# Side-chain preferences of a minibinder against an antitermination protein

The site on this antitermination protein poses a mixed chemical problem. Aromatic and aliphatic side chains lie among polar groups, and at one end acids and bases sit close together. A binder has to cover the nonpolar surface while accommodating charges of both signs.

Target sequence: MRDIKYVLESWGAWVVNSSDSSIAKSLSGLIPHKIKARKRCSDDDGICISNCMTSLHEKNPEAYDLLFDYYVLGKTFMSLAFERQCSDTHIGKKLQNAEGIFEGYLMALDVSLSSRPI

Starting minibinder, 90 residues: MIKKIIRELLIEIAFEAIQLLNIKLGIRIARKAKKEGRDLAEALGKNKYLIQFTDDGEPYSEETLERMAKAKKRKIRKLRRKLRKAKKQQ

Co-folded model of the target and the binder:
């Protein structure tokens, strides 16, 4: 796995465009077009990534919430910084940390993703 | 504060919906394995689809997976009702 940002972007697109549409109905225009328009990962990859997200949700809920806010809800650094009472720079560091933790989870599961390599 | 409640509901709905997609795939795999006479545990790929196995390591039956899917759908409907109420108050 070479580009964790691309993996998470494609996962976010997969989440908001899922075939069950229950997520799309729940989101009712709350998701920016930029998220919906991203290239979505395959269902197999989406499920594998989501199993890792389940573990993250349980063991590090703050990291899960940040990844969800950024990659699924499409929140800006300004909005994230306001909600977490820190600077935009600090949000960038928090996001990099969450991405690194999650990448570690994916590598530990020995997941072979069909997303494009970087 | 109202915005925080909406965010928490969206996260919870997404979590439950993703688990529902996993269960639906497990049901599809179980049906194919039964048709082919394959071992269900091997077909489900224990490491890939962990939520389809009991704590004892036995795979959930197709019937159990279908009941689980139904329960997830009910929980998602309840959460969506809460989300609609929260949006109207924002």
């Amino acid at each position: 796995m070479r580009d964790i940002k691309y993996v998470l972007e494609s996962w976010g697109a997969w989440v908001v465009n899922s075939s069950d549409s229950s997520i799309a109905k729940s989101l009712s225009g709350l998701i920016p077009h930029k998220i919906k328009a991203r290239k979505r990962c395959s269902d197999d990859d989406g499920i594998c990534i989501s199993n890792c997200m389940t573990s993250l949700h349980e063991k590090n809920p703050e990291a899960y919430d940040l990844l969800f806010d950024y990659y699924v809800l499409g929140k800006t650094f300004m909005s994230l910084a306001f909600e977490r009472q820190c600077s935009d720079t600090h949000i960038g560091k928090k996001l990099q940390n969450a991405e690194g933790i999650f990448e570690g989870y994916l590598m530990a599961l020995d997941v072979s993703l069909s997303s494009r390599p970087i | 504060m109202i915005k925080k409640i909406i965010r928490e509901l969206l996260i919870e709905i997404a979590f439950e919906a993703i688990q529902l997609l996993n269960i639906k795939l497990g049901i599809r795999i179980a049906r194919k394995a039964k048709k082919e006479g394959r071992d269900l545990a091997e077909a489900l790929g224990k490491n890939k689809y962990l939520i389809q196995f009991t704590d004892d390591g036995e795979p959930y039956s197709e019937e159990t997976l279908e009941r689980m899917a139904k329960a997830k759908k009910r929980k998602i409907r309840k959460l969506r009702r809460k989300l609609r109420k929260a949006k109207k108050q924002q």

All structures and outcomes here are computed, with binding inferred from models of the complex rather than measured.

In the starting design, the binder's first helix makes most of the contacts, with a smaller contribution from its third. Each mutant is built from, and compared with, the incumbent, the best design so far. Replacements are always in the binder, and target residues are labelled as such.

## 1. Ile6→Met/Arg7→Met/Leu10→Phe/Lys87→Ala

The mutant Ile6→Met/Arg7→Met/Leu10→Phe/Lys87→Ala ranks lower than the starting design. In the first helix, Arg7 forms salt bridges with target Asp65 and Asp69, and Leu10 rests against target Leu27 and Leu30, while Ile6 and the third helix's Lys87 only graze the surface. Methionine cannot form those bridges and phenylalanine needs more room, but the mutant has no reliably modelled position and the cause remains open.

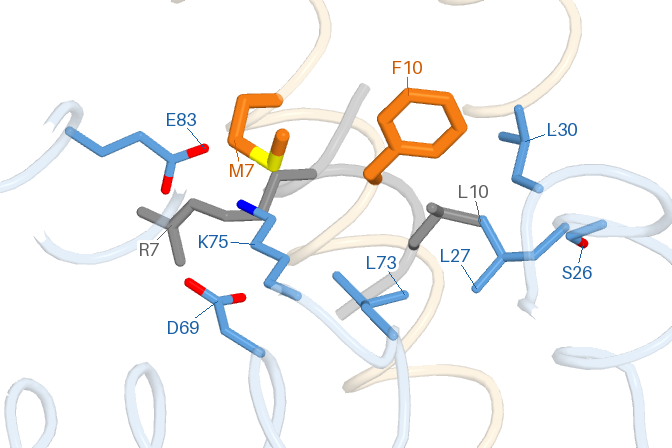
Leu10→Phe/Arg7→Met, with old side chains in gray, new ones in orange, and target residues, including Leu27, Leu30 and Asp69, in blue. Only one of the repeated predictions is pictured each time, with dashes for its possible hydrogen bonds; a bond that most other predictions lack is treated as absent in the text.

## 2. Ala14→Gln/Arg80→Val

Ala14→Gln/Arg80→Val is predicted to diminish binding. Ala14, in the first helix, lies against target Phe68, and Arg80, in the third, contacts target Lys25 and hydrogen-bonds to target Ser26. The mutant cannot be placed with confidence. Either a polar amide beside the aromatic ring or the loss of the hydrogen-bond donor could be responsible.

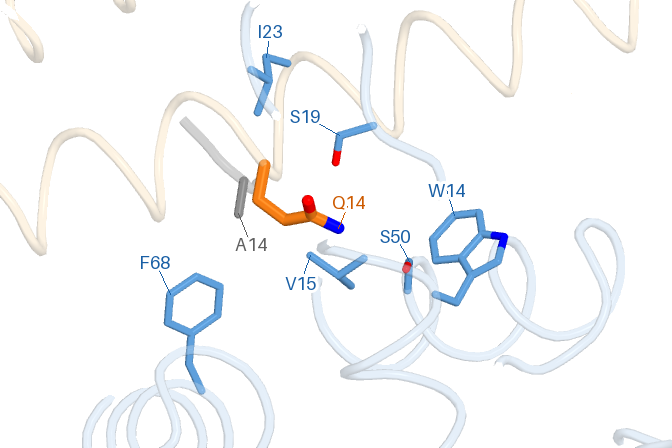
Ala14→Gln with target Val15, Ile23 and Phe68.

## 3. Asn22→Ala

Asn22→Ala ranks about level with the incumbent and is not kept. This first-helix asparagine touches target Ile47 and hydrogen-bonds to target Asn51, whereas alanine only brushes the isoleucine. The hydrogen bond apparently adds little, perhaps because water satisfies both amides just as well.

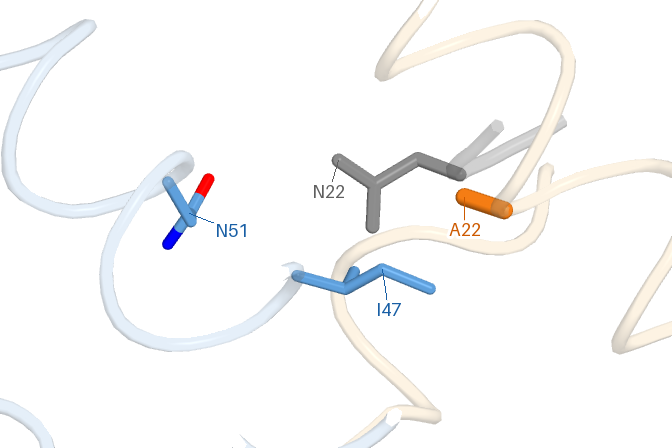
Asn22→Ala beside target Ile47 and Asn51.

## 4. Leu21→Phe

With Leu21→Phe, the design is less likely to bind, by the model. Leu21 extends from the first helix to target Trp14. Phenylalanine is also hydrophobic, so its larger, flatter shape may be the difficulty, although the modelled complex is too uncertain to show this.

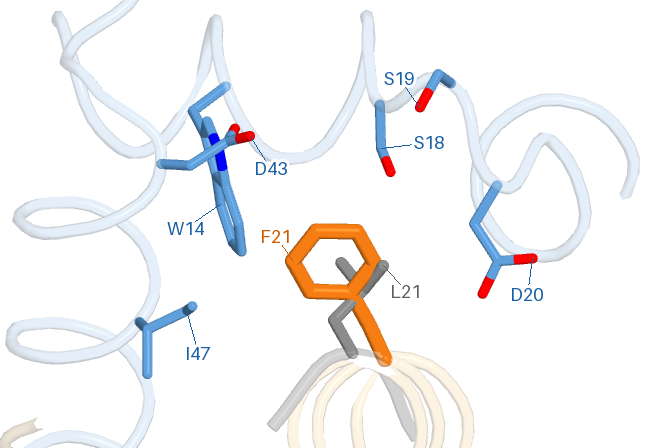
Leu21→Phe near target Trp14, Ser18 and Ile47.

## 5. Lys4→Glu

The charge reversal Lys4→Glu ranks lower. Lys4, early in the first helix, has no persistent target partner, and the mutant yields no dependable arrangement of the two chains. The contacts do not explain the result.

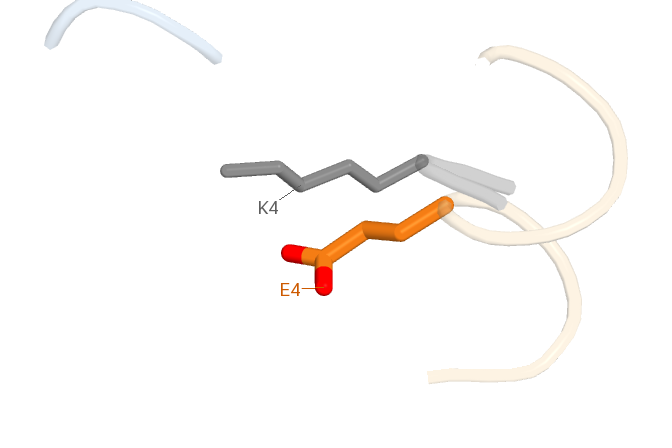
Lys4→Glu, with no target residue near enough to draw.

## 6. Leu21→His

Leu21→His is predicted to diminish binding. A polar ring replaces the aliphatic group that meets target Trp14, and the binder's placement becomes uncertain. Since phenylalanine also ranks lower, leucine's branched shape may suit this position better than a ring of either polarity.

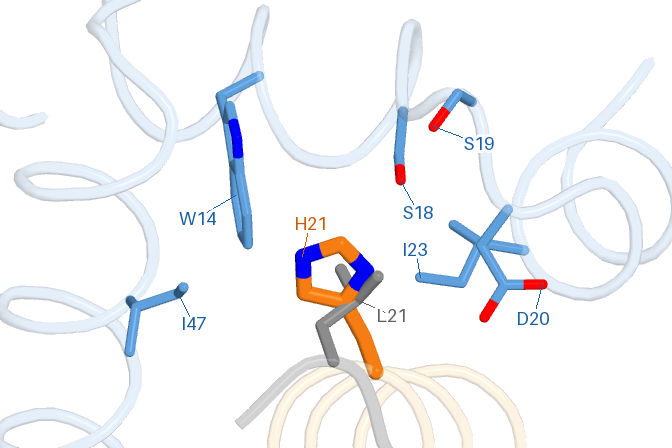
Leu21→His among target Trp14, Asp20 and Ile23.

## 7. Asn22→Trp

Asn22→Trp ranks lower, so the starting design remains the incumbent. The replacement removes the amide lying by target Ile47 and Asn51, and no trustworthy complex emerges. Alanine removes that amide without penalty, which points to the bulk of the indole as the likelier cause.

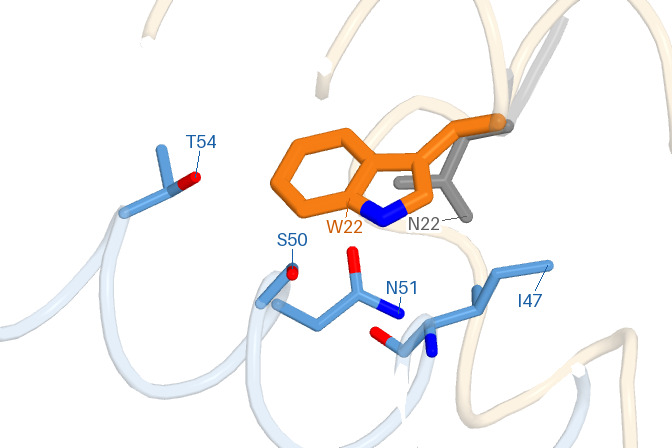
Asn22→Trp with target Ile47, Ser50, Asn51 and Thr54.

## 8. Asn22→Met/Leu50→Ile

Asn22→Met/Leu50→Ile is predicted to boost binding greatly, and the mutant becomes the incumbent. Met22 gives up the hydrogen bond to target Asn51 and lies along target Ile47 and Ser50. In a binder loop, Ile50 reaches target Asn51 and Leu109, where leucine had no lasting contact. Binder Phe15 also gains contact with target Tyr64, and binder Gln19 hydrogen-bonds to target Thr54. Broader nonpolar coverage plausibly underlies the gain, but the two replacements cannot be credited separately.

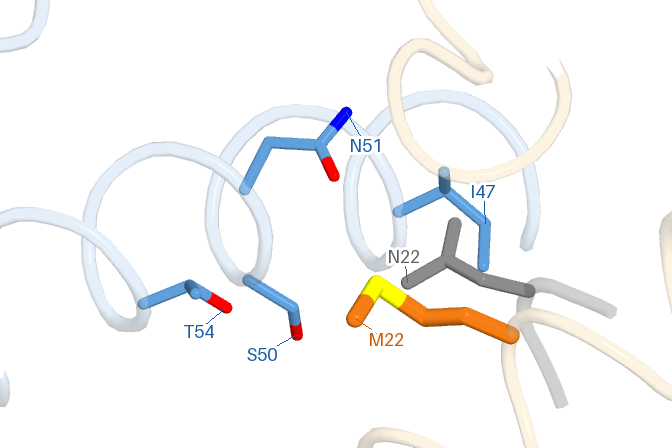
Asn22→Met alongside target Ile47, Ser50, Asn51 and Thr54.

## 9. Glu12→Leu/Phe15→His/Asn47→Val/Gly57→Val

Glu12→Leu/Phe15→His/Asn47→Val/Gly57→Val ranks far lower. In the incumbent's first helix, Phe15 sits against target Thr54, His57 and Tyr64, and Glu12 skims target His57. Of the loop residues, Asn47 touches target Leu113 and Gly57 has no regular partner. A smaller, polar ring at position 15 is a natural suspect, though four simultaneous replacements and an unreliable model leave this unproven.

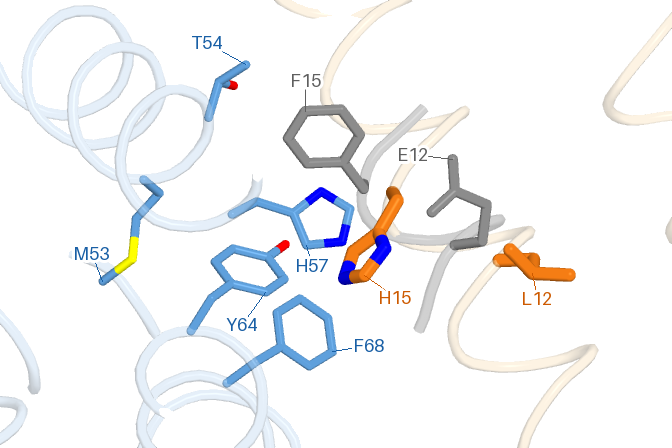
Phe15→His/Glu12→Leu near target Thr54, His57 and Tyr64.

## 10. Ala17→Ile/Ile50→Tyr

By the model, Ala17→Ile/Ile50→Tyr is much less likely to bind. First-helix position 17 still meets target Ile23, while Tyr50 keeps target Asn51 and exchanges target Leu109 for Ile47. The binder shifts, and its Lys48 and Tyr49 lose hydrogen bonds to target Asn51 and Asp44, respectively. Both new side chains are larger, so either may displace the binder.

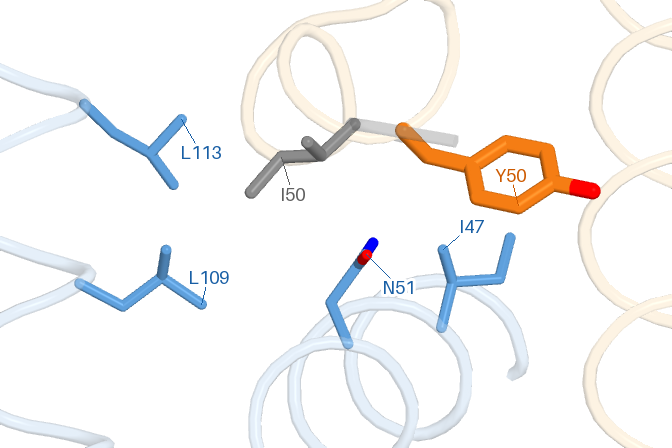
Ile50→Tyr with target Ile47, Asn51, Leu109 and Leu113.

## 11. Phe15→Gln/Met22→His/Asn47→Val/Ile50→Gly

Phe15→Gln/Met22→His/Asn47→Val/Ile50→Gly is predicted to diminish binding sharply. The original side chains together cover a patch that includes target Ile47, Asn51, Tyr64 and Leu113. Two of them become polar and one disappears, which probably strips away nonpolar contact, although the mutant's position is too uncertain to confirm it.

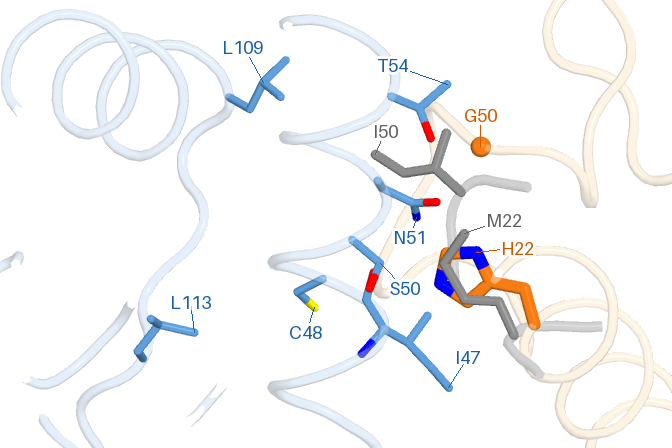
Met22→His/Ile50→Gly beside target Ile47, Ser50, Asn51 and Leu109.

## 12. Ile11→Arg

Ile11→Arg ranks higher and is carried forward. The first-helix isoleucine contacts target Tyr64, Asp65 and Phe68. Arginine retains the last two and adds salt bridges to target Asp65 and Asp69. Its aliphatic stem seems to stand in for isoleucine while its charged tip pairs with the acids, apparently outweighing repulsion from nearby target Lys75 and Arg84.

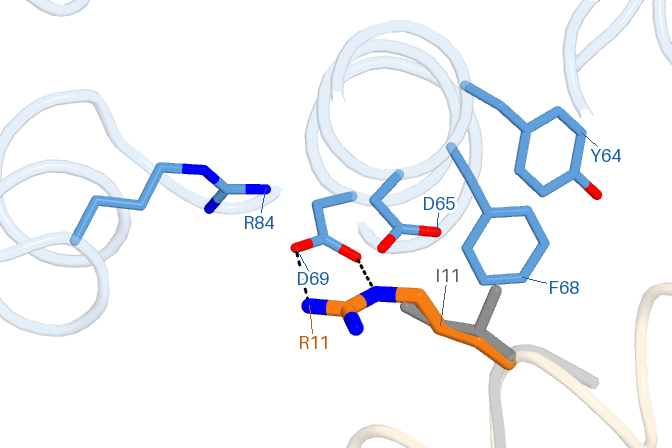
Ile11→Arg among target Asp65, Phe68, Asp69 and Arg84.

## 13. Ile18→Leu/Arg80→Lys

Ile18→Leu/Arg80→Lys leaves the design less likely to bind, by the model. First-helix position 18 switches its contact from target Val15 to target Ser50. Lys80 hydrogen-bonds to target Ser26 but lacks arginine's contact with target Lys25. Binder Arg11 and Met22 also lose target Phe68 and Ile47, respectively, suggesting that even conservative replacements can disturb packing along the helix.

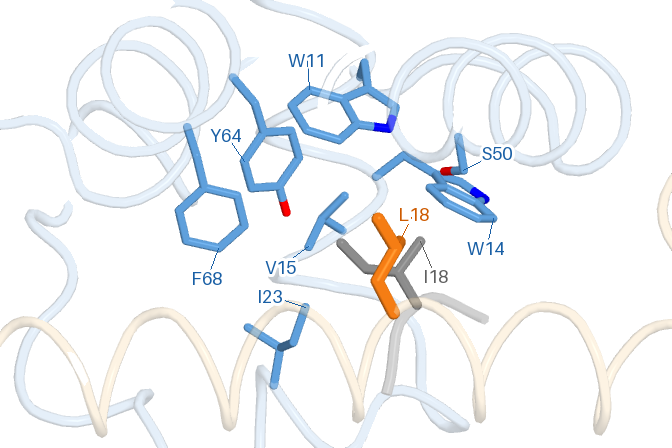
Ile18→Leu with target Trp14, Val15, Ser50 and Phe68.

## 14. Lys87→Arg

Lys87→Arg leaves predicted binding essentially unchanged, and the incumbent stays. Near the end of the third helix, lysine has no sustained contact and arginine only just reaches target Ser26. Keeping the charge at such a peripheral position would be expected to matter little.

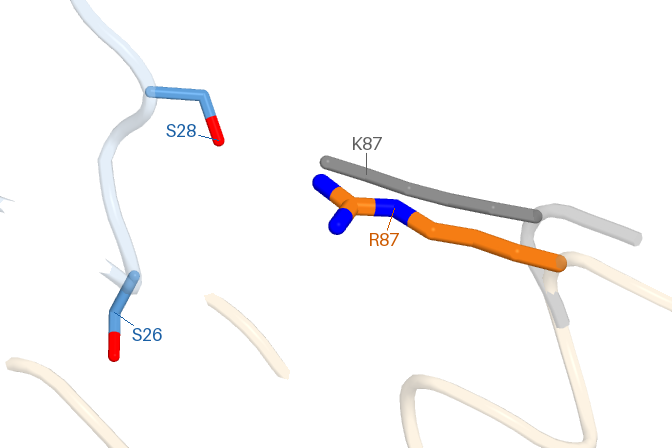
Lys87→Arg near target Ser26 and Ser28.

## 15. Ile13→Phe/Ala14→Met/Leu21→Phe/Lys46→Gln

Ile13→Phe/Ala14→Met/Leu21→Phe/Lys46→Gln ranks much lower. Phe13 and Phe21 keep their contacts with target Ser26 and Trp14, and Met14 adds target Ile23 and Leu27 to Phe68. In the loop, Gln46 loses lysine's contact with target Asp44 and its salt bridge to target Asp45. That loss, or crowding by three larger first-helix side chains, may be responsible. Leu21→Phe also ranks lower alone in the starting design.

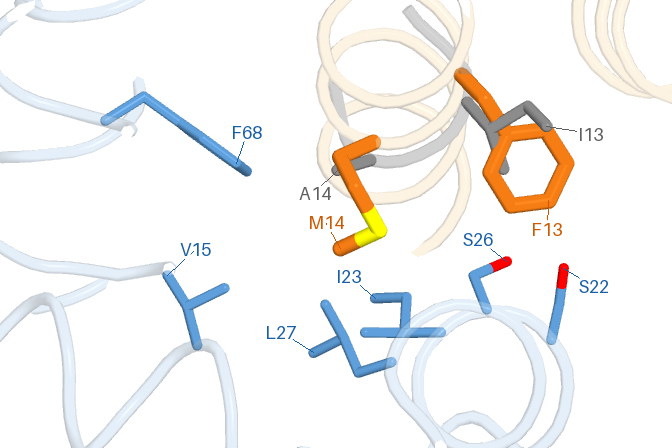
Ala14→Met/Ile13→Phe with target Ile23, Ser26, Leu27 and Phe68.

## 16. Arg7→Gln/Ile13→Val/Ala14→Val/Leu25→Arg

Arg7→Gln/Ile13→Val/Ala14→Val/Leu25→Arg is predicted to boost binding, and all four first-helix replacements enter the incumbent. Arg7 pairs with target Glu83 but lies near positively charged target Lys75. Neutral Gln7, both donor and acceptor, hydrogen-bonds to each and to target Asp69.

Val14 touches target Leu27 as well as Phe68, while Val13 largely withdraws from target Ser26. Arg25 keeps leucine's contact with target Ile47, loses target Asp43 and forms a salt bridge with target Asp44. Better charge matching and modest added packing may both contribute, even though binder Leu21 loses its contacts.

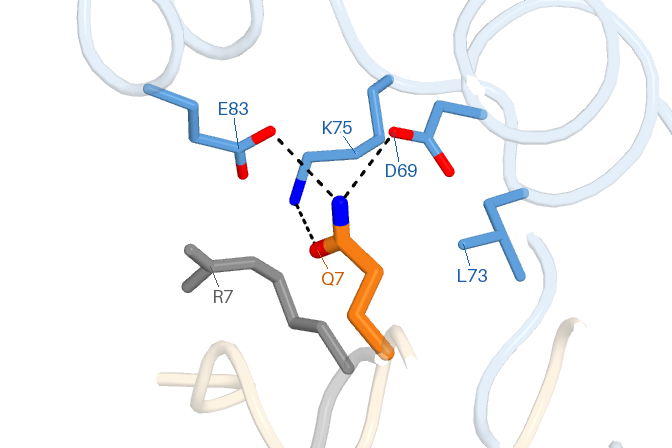
Arg7→Gln among target Asp69, Leu73, Lys75 and Glu83.

## 17. Phe15→Leu/Arg25→Ala

The pair Phe15→Leu/Arg25→Ala ranks lower. Leu15 retains phenylalanine's partners and adds target Met53, whereas Ala25 reaches neither target Asp44 nor Ile47. The missing salt bridge is a plausible cause, but loss of the aromatic ring may also matter.

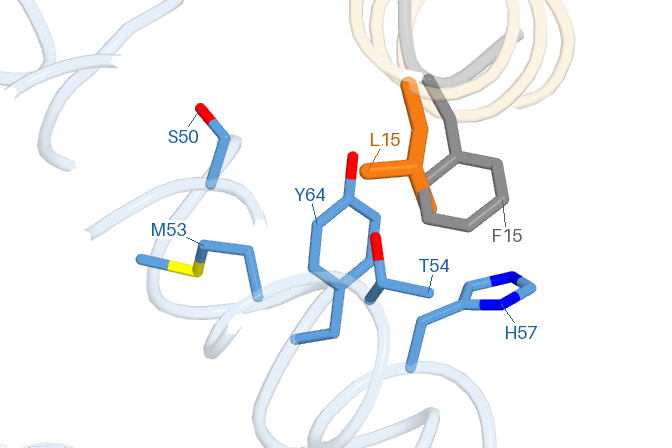
Phe15→Leu beside target Met53, Thr54, His57 and Tyr64.

## 18. Lys4→Glu

Applied to the present incumbent, Lys4→Glu is again predicted to diminish binding. Neither side chain engages the target consistently, but binder Gln7 loses its hydrogen bond to target Asp69 and its packing against target Leu73 and Lys75. An indirect electrostatic effect is possible, though direct contacts offer no explanation.

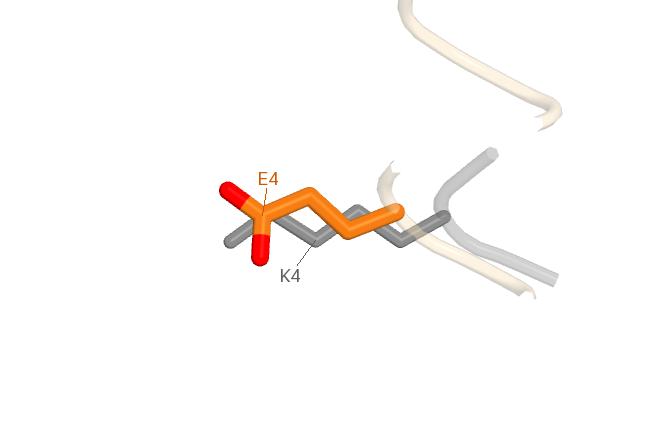
Lys4→Glu, with no target residue within drawing distance.

## 19. Gln7→Lys/Arg11→Ile/Asn47→Tyr/Glu63→Asp

Gln7→Lys/Arg11→Ile/Asn47→Tyr/Glu63→Asp is less likely to bind, by the model. Lys7 forms salt bridges with target Asp69 and Glu83 but brings positive charge near target Lys75 and Arg84. Ile11 regains target Tyr64 and forfeits arginine's salt bridges. Tyr47 hydrogen-bonds to target Asp44, and third-helix position 63 stays outside the interface. Reversing Ile11→Arg, which ranks higher on its own, probably contributes.

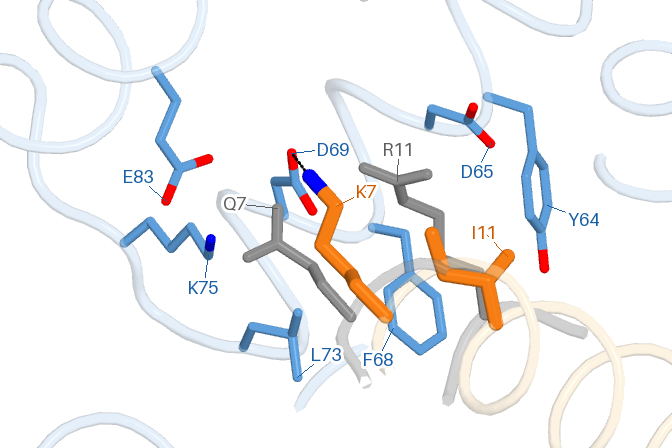
Gln7→Lys/Arg11→Ile with target Asp65, Asp69, Lys75 and Glu83.

## The final design and the target's preferences

Mutant 16 is the best design overall, ranking far higher than the start, with a confidently predicted interface. It carries Arg7→Gln/Ile11→Arg/Ile13→Val/Ala14→Val/Asn22→Met/Leu25→Arg/Leu50→Ile.

Final sequence: MIKKIIQELLREVVFEAIQLLMIKRGIRIARKAKKEGRDLAEALGKNKYIIQFTDDGEPYSEETLERMAKAKKRKIRKLRRKLRKAKKQQ

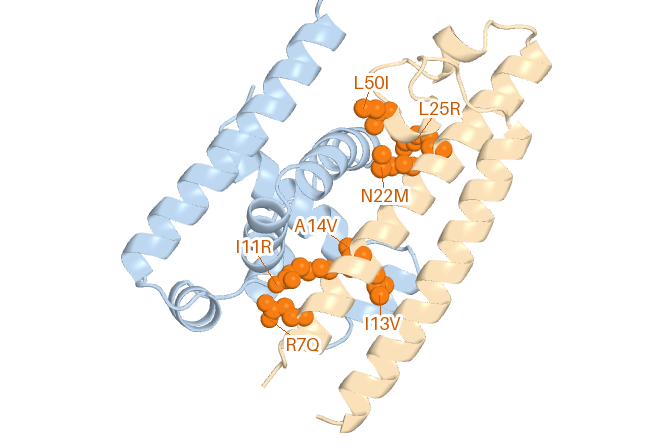
The final complex, with the target in pale blue, the binder in pale orange, and side chains that differ from the start as orange spheres.

The predictions favor a first helix that presents a nonpolar middle between polar flanks. Binder Leu10, Val14, Ala17 and Ile18 cover target Val15, Ile23, Leu27, Leu30 and Phe68, and binder Phe15 meets target His57 and Tyr64. Flexible Met22 and branched loop residue Ile50, which together bring the largest predicted gain, cover the surface around target Ile47 and Asn51. The third helix adds support at target Ser26.

On the flanks, the best-isolated preference is arginine at position 11, facing target Asp65 and Asp69. Glutamine at 7, amid mixed charges, and arginine at 25, beside target Asp44, are favored as part of a group of replacements.

The predictions disfavor glutamate at binder position 4, phenylalanine or histidine at 21, and tryptophan at 22. Less certainly, because the evidence comes from combined replacements, they also disfavor polar side chains at 15, long ones at 14, and tyrosine or glycine at 50.